# Design review: an antibody Fv against an Anaerostipes DUF6673 domain-containing protein

Target sequence: MNKIFKWNGAEFKFSALDADMIERFNNVKQQTFEELMEYEKKHGIDGALNAEGVRAECKIIDQTFDKLLGDGAAKKMFSDTDIHERVAAFNKLVKSPL

Starting Fv, with heavy (H:) and light (L:) chains each numbered sequentially: VH: QVQLQESGPGLVKPSETLSLTCTVSGFSFTAPQYHWVRQAPGKGLEWLGVIDNLLSSSYNTPFTSRLTISVDTSKNQFSLKLSSVTAADTAVYYCARSFDKAIQHWGQGTLVTVSS VL: EIVLTQSPDFQSVTPKEKVTITCRASQSVSNLLHWYQQKPDQSPKLLIKHATELHSGIPSRFSGSGSGTDFTLTINSLEAEDAATYYCQQSYSSPWTFGQGTKLEIK

The predicted pose of the binder on its target:
């Protein structure tokens, strides 16, 4: 029933077969996509973000992990401001056997 | 500047799997979505499907049983696999990148011929 | 599935003329209707996004109008390089769909 998600030595348990959890996961994923898009529309320059923008998008994804895995989850998972690492971690979570 | 480039075999035998990769360069946004679109010789454009960096995907109805679109963010690549191909799958295949629901960047296209 | 029907399928036109191409959706797509140009042996190129917004770098002789179900691409004062096939496309709902295309040729 419970699954374990691991990233950078941090481990998190979550229920994979709860219909409410599945629905919540999908809603949070959609909200995250919309937040990233709106940020990029407002702050993008020639299809790119500056350092402040990369930090802002890291924060958006960190909040997503905290919503899904519990307060403080992202702080245990990430030690830098690498947006690609955060996307890779999210994709691992999405692909995790539920 | 965002650039997209398709790669993969130009000739595929019937019943086998067509496999293409799109390499994206100049990428710094996270929200764009990535599409595959094809065009049979002398025909119009046919949308195959889309994936985003958060692994939400959608496929055109005739392809749901045969098509897989996947993304590898570490390589800035996304891919297409189309199984059980026939001559009807002969087309130029384009990878494409949308932002805010409009496709703004297209690859050069690669012709894939399905033939014995 | 939302079907997009373009009119005409083909048009032979004289340079400097005004050209109008229409796209009708089988149900409302709001403003999520886009126009692409495809020249022979080339990839499609975005002309108009969100029904009316001219994409960066596209000449001002191109314009788009409409919302809901009825949309129009206009080329004011056609140039020889505008000989191409034009497609409308909706992104309102999955699956995303293209119109059948309108081929413009120069007389």
């Amino acid at each position: 029933m419970n699954k374990i998600f691991k990233w950078n030595g941090a481990e998190f348990k979550f229920s994979a077969l709860d219909a409410d959890m599945i629905e919540r996961f999908n809603n949070v994923k959609q909200q995250t996509f919309e937040e990233l898009m709106e940020y990029e529309k407002k702050h993008g320059i020639d299809g790119a973000l500056n350092a402040e923008g990369v930090r802002a998008e890291c924060k958006i994804i960190d909040q997503t992990f905290d919503k899904l895995l519990g307060d403080g989850a992202a702080k245990k998972m990430f030690s830098d401001t690498d947006i690609h690492e955060r996307v890779a971690a999210f994709n691992k979570l999405v692909k995790s056997p539920l | 500047q965002v650039q997209l480039q398709e790669s993969g075999p130009g000739l595929v035998k019937p019943s086998e799997t067509l496999s293409l990769t799109c390499t994206v360069s100049g990428f710094s946004f996270t929200a764009p979505q990535y599409h595959w679109v094809r065009q049979a010789p002398g025909k119009g454009l046919e949308w195959l499907g889309v994936i985003d960096n958060l692994l939400s995907s959608s496929y055109n109805t005739p392809f749901t049983s045969r098509l897989t679109i996947s993304v590898d963010t570490s390589k800035n690549q996304f891919s297409l696999k189309l199984s059980s191909v026939t001559a009807a799958d002969t087309a130029v295949y384009y990878c494409a990148r949308s932002f805010d629901k409009a496709i703004q960047h297209w690859g050069q296209g690669t012709l894939v011929t399905v033939s014995s | 599935e939302i079907v997009l029907t373009q009119s005409p399928d083909f048009q032979s036109v004289t340079p400097k003329e005004k050209v109008t191409i229409t796209c009708r959706a089988s149900q409302s797509v709001s403003n999520l209707l886009h126009w692409y140009q495809q020249k022979p042996d080339q990839s499609p190129k975005l002309l108009i996004k969100h029904a009316t917004e001219l994409h960066s770098g596209i000449p001002s002789r191109f314009s788009g109008s409409g919302s809901g179900t009825d949309f129009t691409l206009t080329i004011n004062s056609l140039e020889a390089e505008d000989a191409a096939t034009y497609y409308c496309q909706q992104s309102y709902s999955s699956p995303w769909t293209f119109g059948q295309g309108t081929k413009l040729e120069i007389k």

All structures and binding outcomes here are computed predictions, not measurements.

## H:Phe29Arg and H:Asp52Phe

H:Phe29, in CDR-H1, lies against target Glu40, Gly44, Gly47, Ala48 and Leu49, while H:Asp52, in CDR-H2, meets target Phe33. This variant sharply reduces predicted binding relative to the start. No reliable pose emerges, so contacts cannot explain the loss, and both edits are dropped.

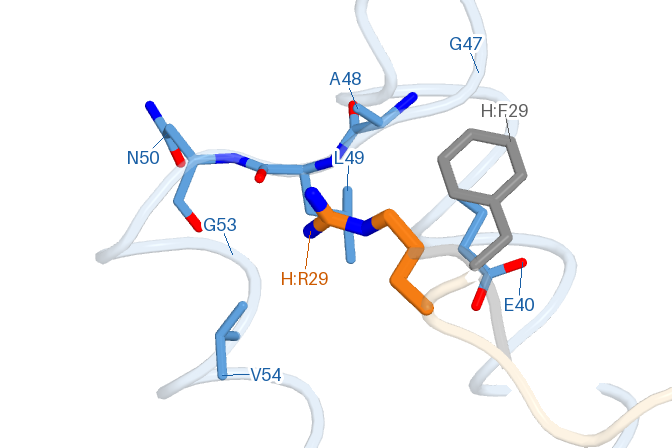
H:Phe29Arg laid onto the earlier pose near target Glu40 and Leu49, with the old side chain gray, the new orange and target residues blue. Only one of the repeated predictions is pictured each time, with dashes for its possible hydrogen bonds; a bond that most other predictions lack is treated as absent in the text.

## H:Ser28Thr and H:Leu54Phe

H:Ser28, in CDR-H1, grazes target Gly47 and Ala48; H:Leu54, in CDR-H2, contacts target Lys29, Thr32, Phe33 and Phe90. The edits make the Fv bind better in the prediction, and the variant becomes the running best.

H:Thr28 only brushes target Gly47, whereas H:Phe54 settles among target Phe33, Leu36, Val87 and Phe90. The ring probably fills this hydrophobic patch better, though the pair does not isolate it. H:Gln33 loses target Phe33, and framework H:Thr73 loses target Val87.

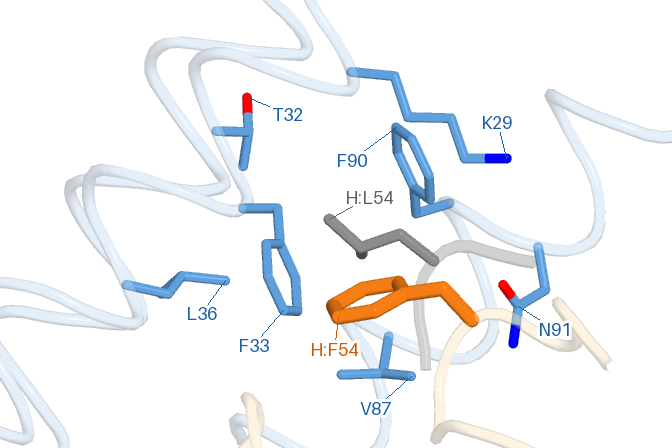
H:Leu54Phe with target Phe33, Leu36, Val87 and Phe90.

## H:Thr28Ser, H:Phe54Met and H:Asp100Trp

H:Thr28 is peripheral, H:Phe54 occupies the hydrophobic patch, and H:Asp100, in CDR-H3, forms a salt bridge with target Lys41. In this variant, predicted binding is far weaker than in the running best. Without a dependable pose, the cause stays open.

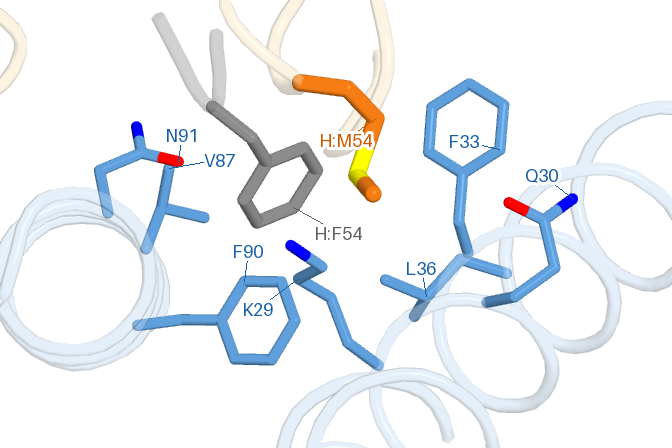
H:Phe54Met with target Phe33, Leu36 and Phe90.

## H:Phe99Arg and H:Asp100Trp

H:Phe99, in CDR-H3, rests on target Met37, Glu40 and Lys41, beside the H:Asp100 salt bridge. The binder bearing both edits is expected to engage less tightly than the running best.

H:Arg99 contacts target Gly47 instead, and H:Trp100 leans on target Glu40 and Lys41. H:Gln33 regains target Phe33, but H:Thr73 loses a backbone hydrogen bond to target His84. Giving up the phenylalanine's helix packing, the salt bridge or both may explain the decline.

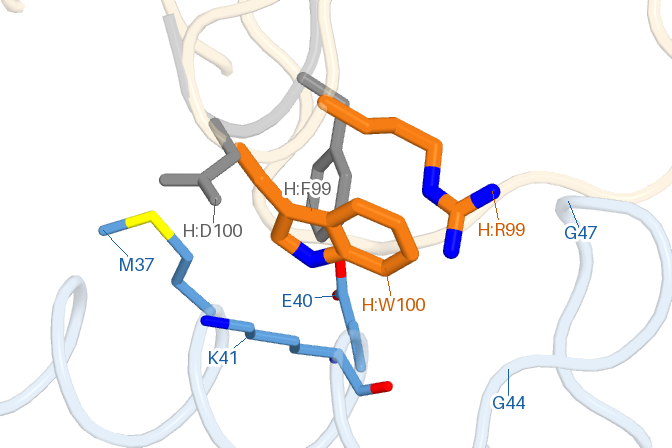
H:Phe99Arg and H:Asp100Trp with target Met37, Glu40, Lys41 and Gly47.

## H:Phe29Tyr, H:Thr30Val and H:Asn53Arg

H:Phe29 lines the target's Gly47 loop, H:Thr30 hydrogen-bonds to target Glu40 and Glu57, and the H:Asn53 backbone bonds to target Asn91. Introducing these edits leaves predicted binding about the same, so the running best stands.

H:Tyr29 gains a hydrogen bond to the target's Ile45 backbone, and H:Arg53 one to target His84, which H:Thr73 releases. H:Val30 touches target Ile83 and Val87 but lacks threonine's side-chain hydrogen bonds. Gains and losses may cancel.

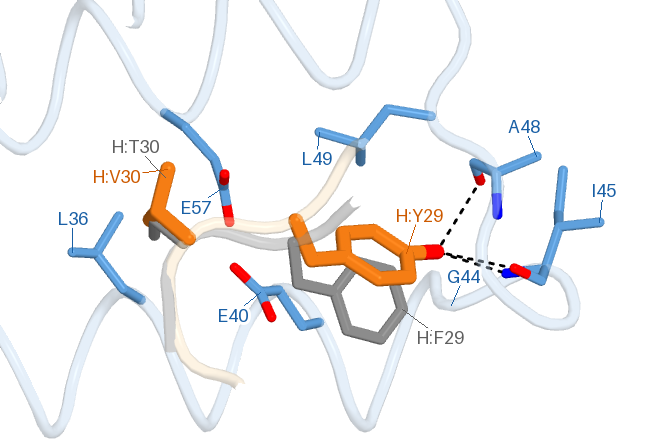
H:Phe29Tyr and H:Thr30Val with target Glu40, Ile45 and Glu57.

## H:Pro32Ala

H:Pro32, in CDR-H1, just reaches target Glu40. Judged against the running best, the edit improves predicted binding, and it is carried forward.

Alanine makes equally little contact, and H:Thr30 loses its side-chain hydrogen bond to target Glu40 and its contact with target Ile83. The contacts do not explain the gain; removing proline's constraint may let the loop relax.

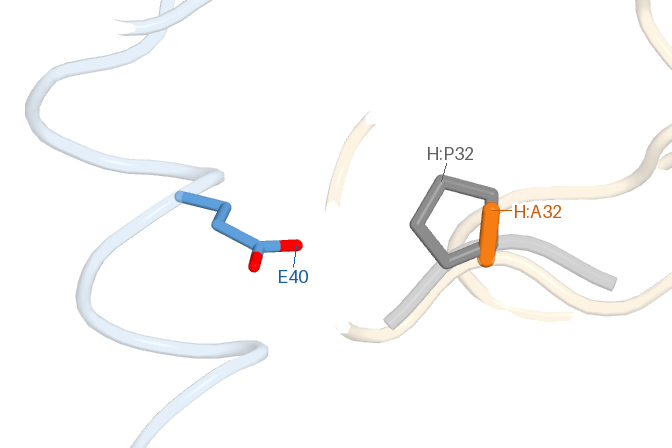
H:Pro32Ala with target Glu40.

## H:Thr30Glu, H:Asp52Leu and H:Asn53Asp

H:Thr30 bonds to target Glu40 and Glu57, H:Asp52 skims target Phe33, and H:Asn53 bonds to target Asn91. The predicted effect of this variant is to reduce binding.

The Fv docks differently: H:Glu30 grazes target His84, Val87 and Ala88, H:Leu52 meets target Glu40 and Ile45, and H:Asp53 makes a backbone hydrogen bond to target Glu40 while bringing a like charge close. Adding carboxylates near an acidic surface plausibly disfavors the original pose.

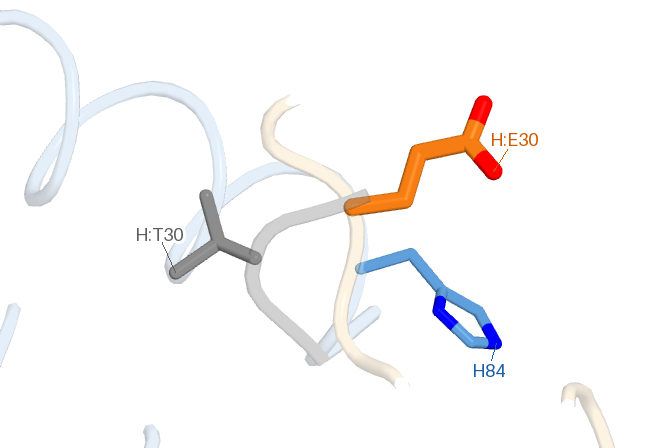
H:Thr30Glu near target His84, with the old binder laid onto the new pose.

## H:Asp52Leu and H:Asp100Ile

H:Asp52 lightly touches target Phe33, while H:Asp100 contacts target Met37 and pairs with target Lys41. The edits make the Fv bind far worse in the prediction. No pose is trustworthy enough to show why. Every hydrophobic replacement of H:Asp52 so far accompanies a loss, but always alongside other edits.

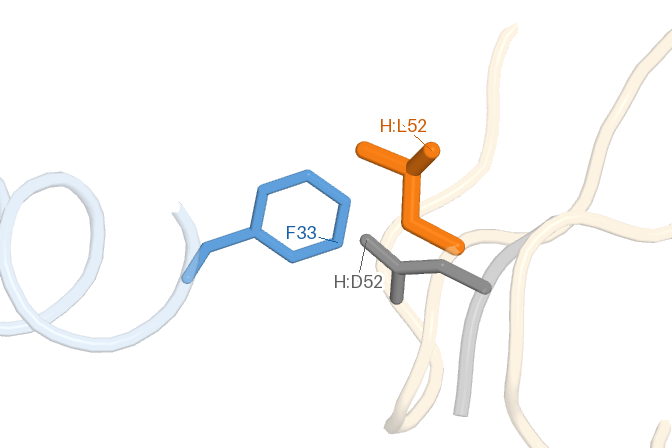
H:Asp52Leu laid onto the earlier pose near target Phe33.

## H:Phe29Asn

H:Phe29 spreads across target Glu40 and the following loop. In this variant, modelled binding is about as strong as in the running best, which stays unchanged.

H:Asn29 covers less surface but hydrogen-bonds to target Glu40 and, backbone to backbone, to target Gly47. Polar contacts apparently make up for the missing ring.

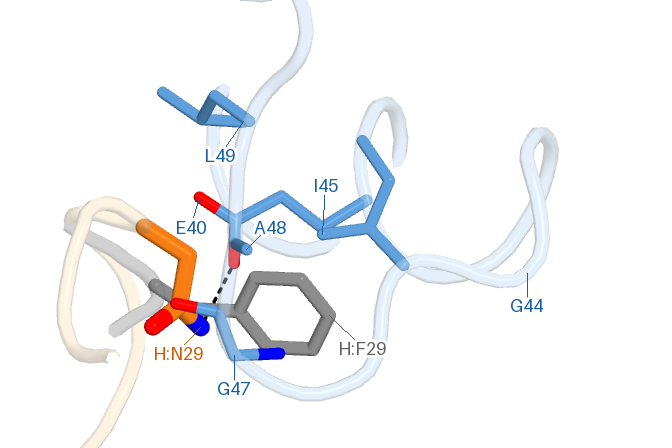
H:Phe29Asn with target Glu40, Gly47, Ala48 and Leu49.

## H:Phe29Thr, H:Phe54Tyr and H:Asp100Tyr

The old residues contact the target's Gly47 loop, hydrophobic patch and Lys41, respectively. The binder bearing these edits is predicted to engage far less tightly than the running best.

H:Thr29 hydrogen-bonds to target Glu40 and keeps most loop contacts. H:Tyr54 gains a backbone bond to target Lys29 but loses target Val87. H:Tyr100 trades the salt bridge for a hydrogen bond, and H:Phe99 leaves target Met37. A hydroxyl in the nonpolar patch may be costly, though no edit is isolated.

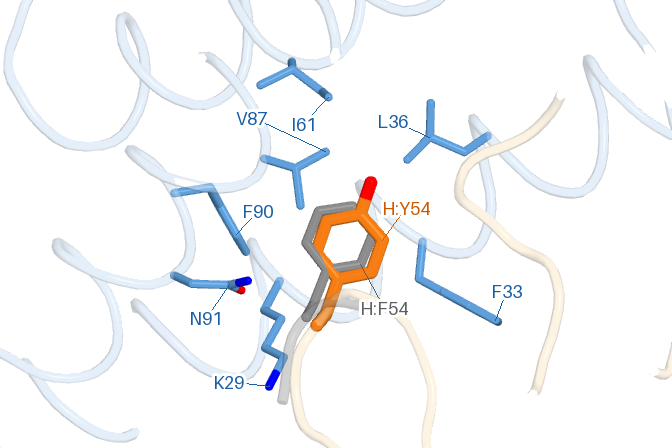
H:Phe54Tyr with target Lys29, Phe33, Leu36, Val87 and Phe90.

## H:Leu55Phe

H:Leu55, in CDR-H2, sits against target Asn91. Introducing phenylalanine lowers predicted binding. The ring touches the same residue, so contacts do not explain the drop; extra hydrophobic bulk may suit this polar spot poorly.

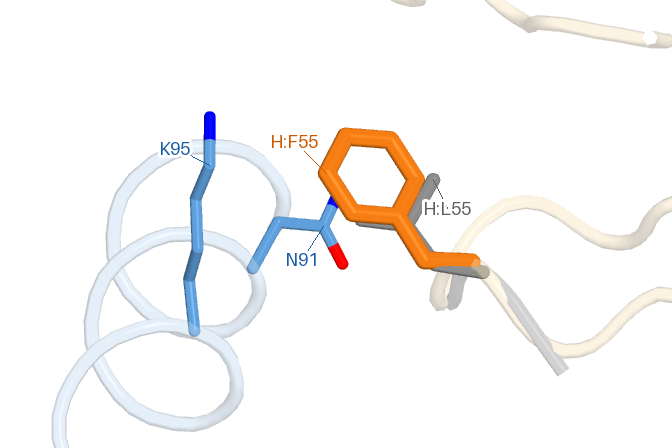
H:Leu55Phe with target Asn91 and Lys95.

## H:Asp100Ala

H:Asp100 contacts target Met37 and forms the salt bridge with target Lys41. Judged against the running best, alanine confers essentially no change in predicted binding and is not kept. It scarcely reaches either residue, suggesting that the salt bridge adds little net benefit.

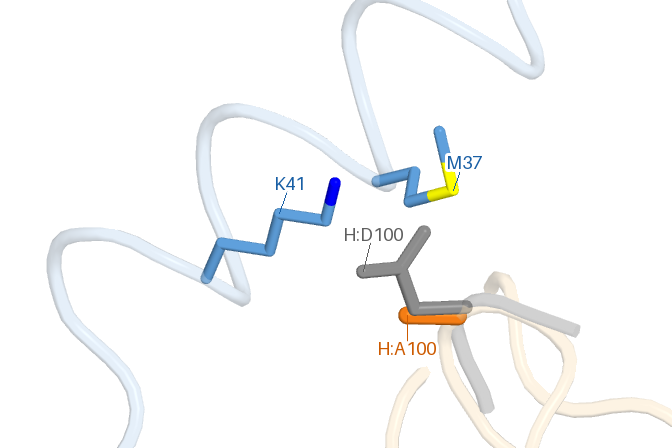
H:Asp100Ala with target Met37 and Lys41.

## H:Phe54Met

H:Phe54 contacts target Phe33, Leu36, Val87 and Phe90. This edit alone greatly reduces predicted binding. Methionine retains only target Phe90, although H:Leu55 now reaches target Lys95. A slim, flexible chain seems unable to fill the patch as the ring does.

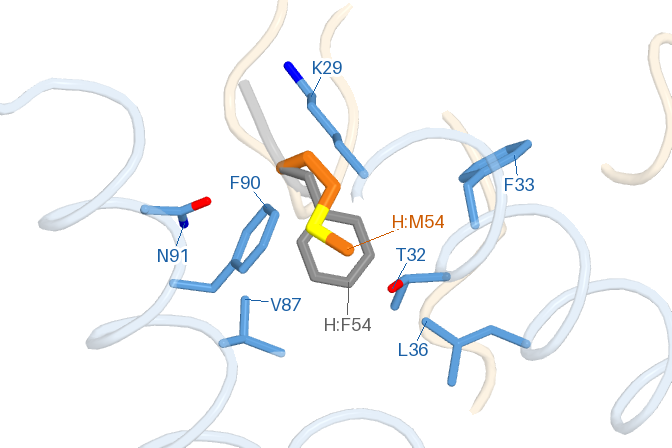
H:Phe54Met with target Phe33, Leu36, Val87 and Phe90.

## H:Phe54Leu

This edit swaps the ring in the same patch for the starting residue. It makes the Fv bind worse in the prediction, though less severely than methionine does.

Leucine recovers target Lys29 and Thr32 but gives up target Leu36 and Val87. H:Leu55 gains target Val94 and Lys95, and H:Thr73 gains target Val87, apparently without compensating. This reversion supports crediting H:Phe54 for the gain it shared with H:Thr28.

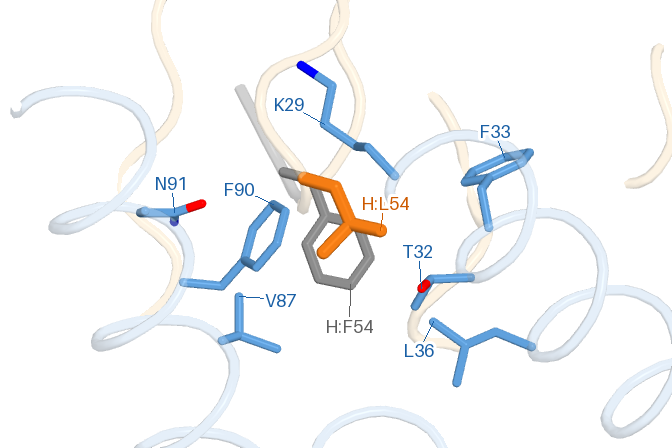
H:Phe54Leu with target Lys29, Thr32, Phe33 and Phe90.

## H:Gln33Tyr and H:Phe99Tyr

H:Gln33, in CDR-H1, has no consistent target contact, while H:Phe99 rests on target Met37, Glu40 and Lys41. In this variant, computed binding is far weaker than in the running best. The Fv cannot be placed reliably, leaving the loss unexplained.

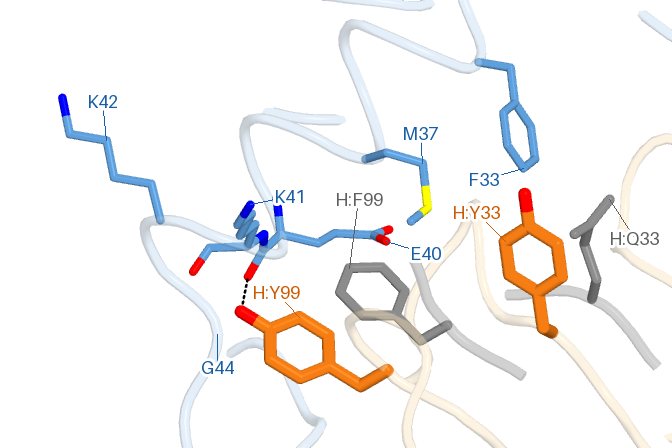
H:Phe99Tyr and H:Gln33Tyr with target Phe33, Met37, Glu40 and Lys41.

## H:Phe29Asn, H:Leu55Glu and H:Asp100Leu

H:Phe29 lines the target's Gly47 loop, H:Leu55 touches target Asn91, and H:Asp100 pairs with target Lys41. The binder bearing these edits is predicted to engage more tightly than the running best, and replaces it.

H:Asn29 hydrogen-bonds to target Glu40 and Gly47 and contacts target Ile45 and Asp46. H:Glu55 hydrogen-bonds to target Asn91 and forms a salt bridge with target Lys95. H:Leu100 lies against target Met37 and Lys41. H:Phe99 leaves target Met37, and H:Phe27 gains target His84. Since H:Phe29Asn alone is neutral, the gain probably involves the new charge pair, the leucine's packing or the combination.

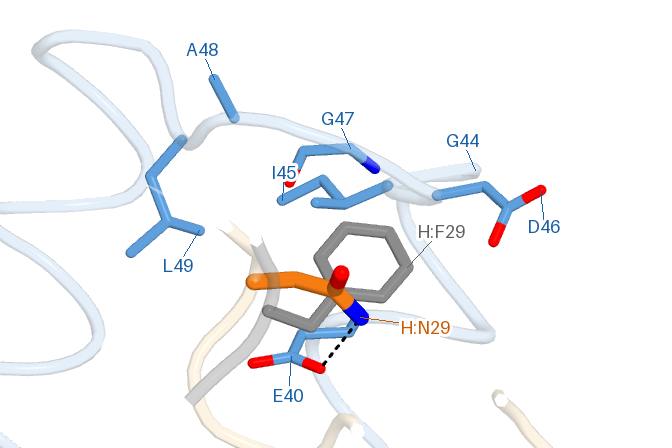
H:Phe29Asn with target Glu40, Ile45, Asp46 and Gly47.

## The resulting design

The overall best carries H:Ser28Thr, H:Phe29Asn, H:Pro32Ala, H:Leu54Phe, H:Leu55Glu and H:Asp100Leu. It is predicted to bind far better than the start, through a confidently modelled heavy-chain interface.

Final Fv: VH: QVQLQESGPGLVKPSETLSLTCTVSGFTNTAAQYHWVRQAPGKGLEWLGVIDNFESSSYNTPFTSRLTISVDTSKNQFSLKLSSVTAADTAVYYCARSFLKAIQHWGQGTLVTVSS VL: EIVLTQSPDFQSVTPKEKVTITCRASQSVSNLLHWYQQKPDQSPKLLIKHATELHSGIPSRFSGSGSGTDFTLTINSLEAEDAATYYCQQSYSSPWTFGQGTKLEIK

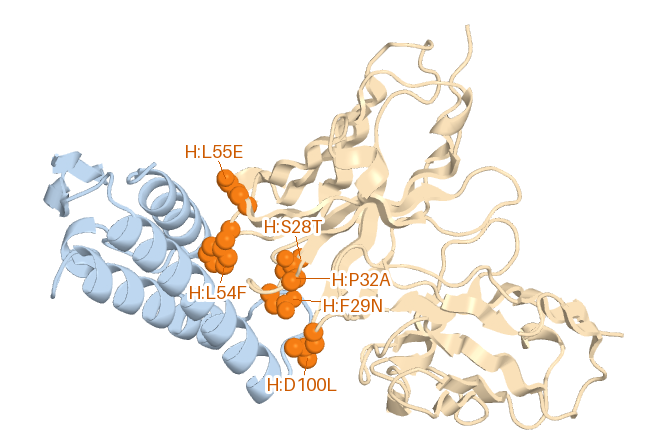
The final complex, with the target pale blue, the binder pale orange and side chains that differ from the start as orange spheres.

## What the predictions favor

The clearest preference is for H:Phe54 against target Phe33, Leu36, Val87 and Phe90. In CDR-H1, the predictions favor H:Ala32 over proline. H:Asn29, H:Thr30 and the H:Ala31 backbone supply hydrogen bonds around target Glu40 and Glu57, although H:Phe29 serves about as well as asparagine.

The best design also places acidic H:Glu55 by target Lys95, basic H:Arg97 by target Asp46, aromatic H:Phe99 on target Glu40, and aliphatic H:Leu100 on target Met37 and Lys41. None of these is tested alone, and a salt bridge to target Lys41 appears dispensable.

The predictions disfavor H:Met54, H:Leu54 and H:Phe55. Combined edits give less certain warnings against hydrophobic replacements for H:Asp52, substitutions of H:Phe99, large aromatics at H:100, and added negative charge near target Glu40 and Glu57.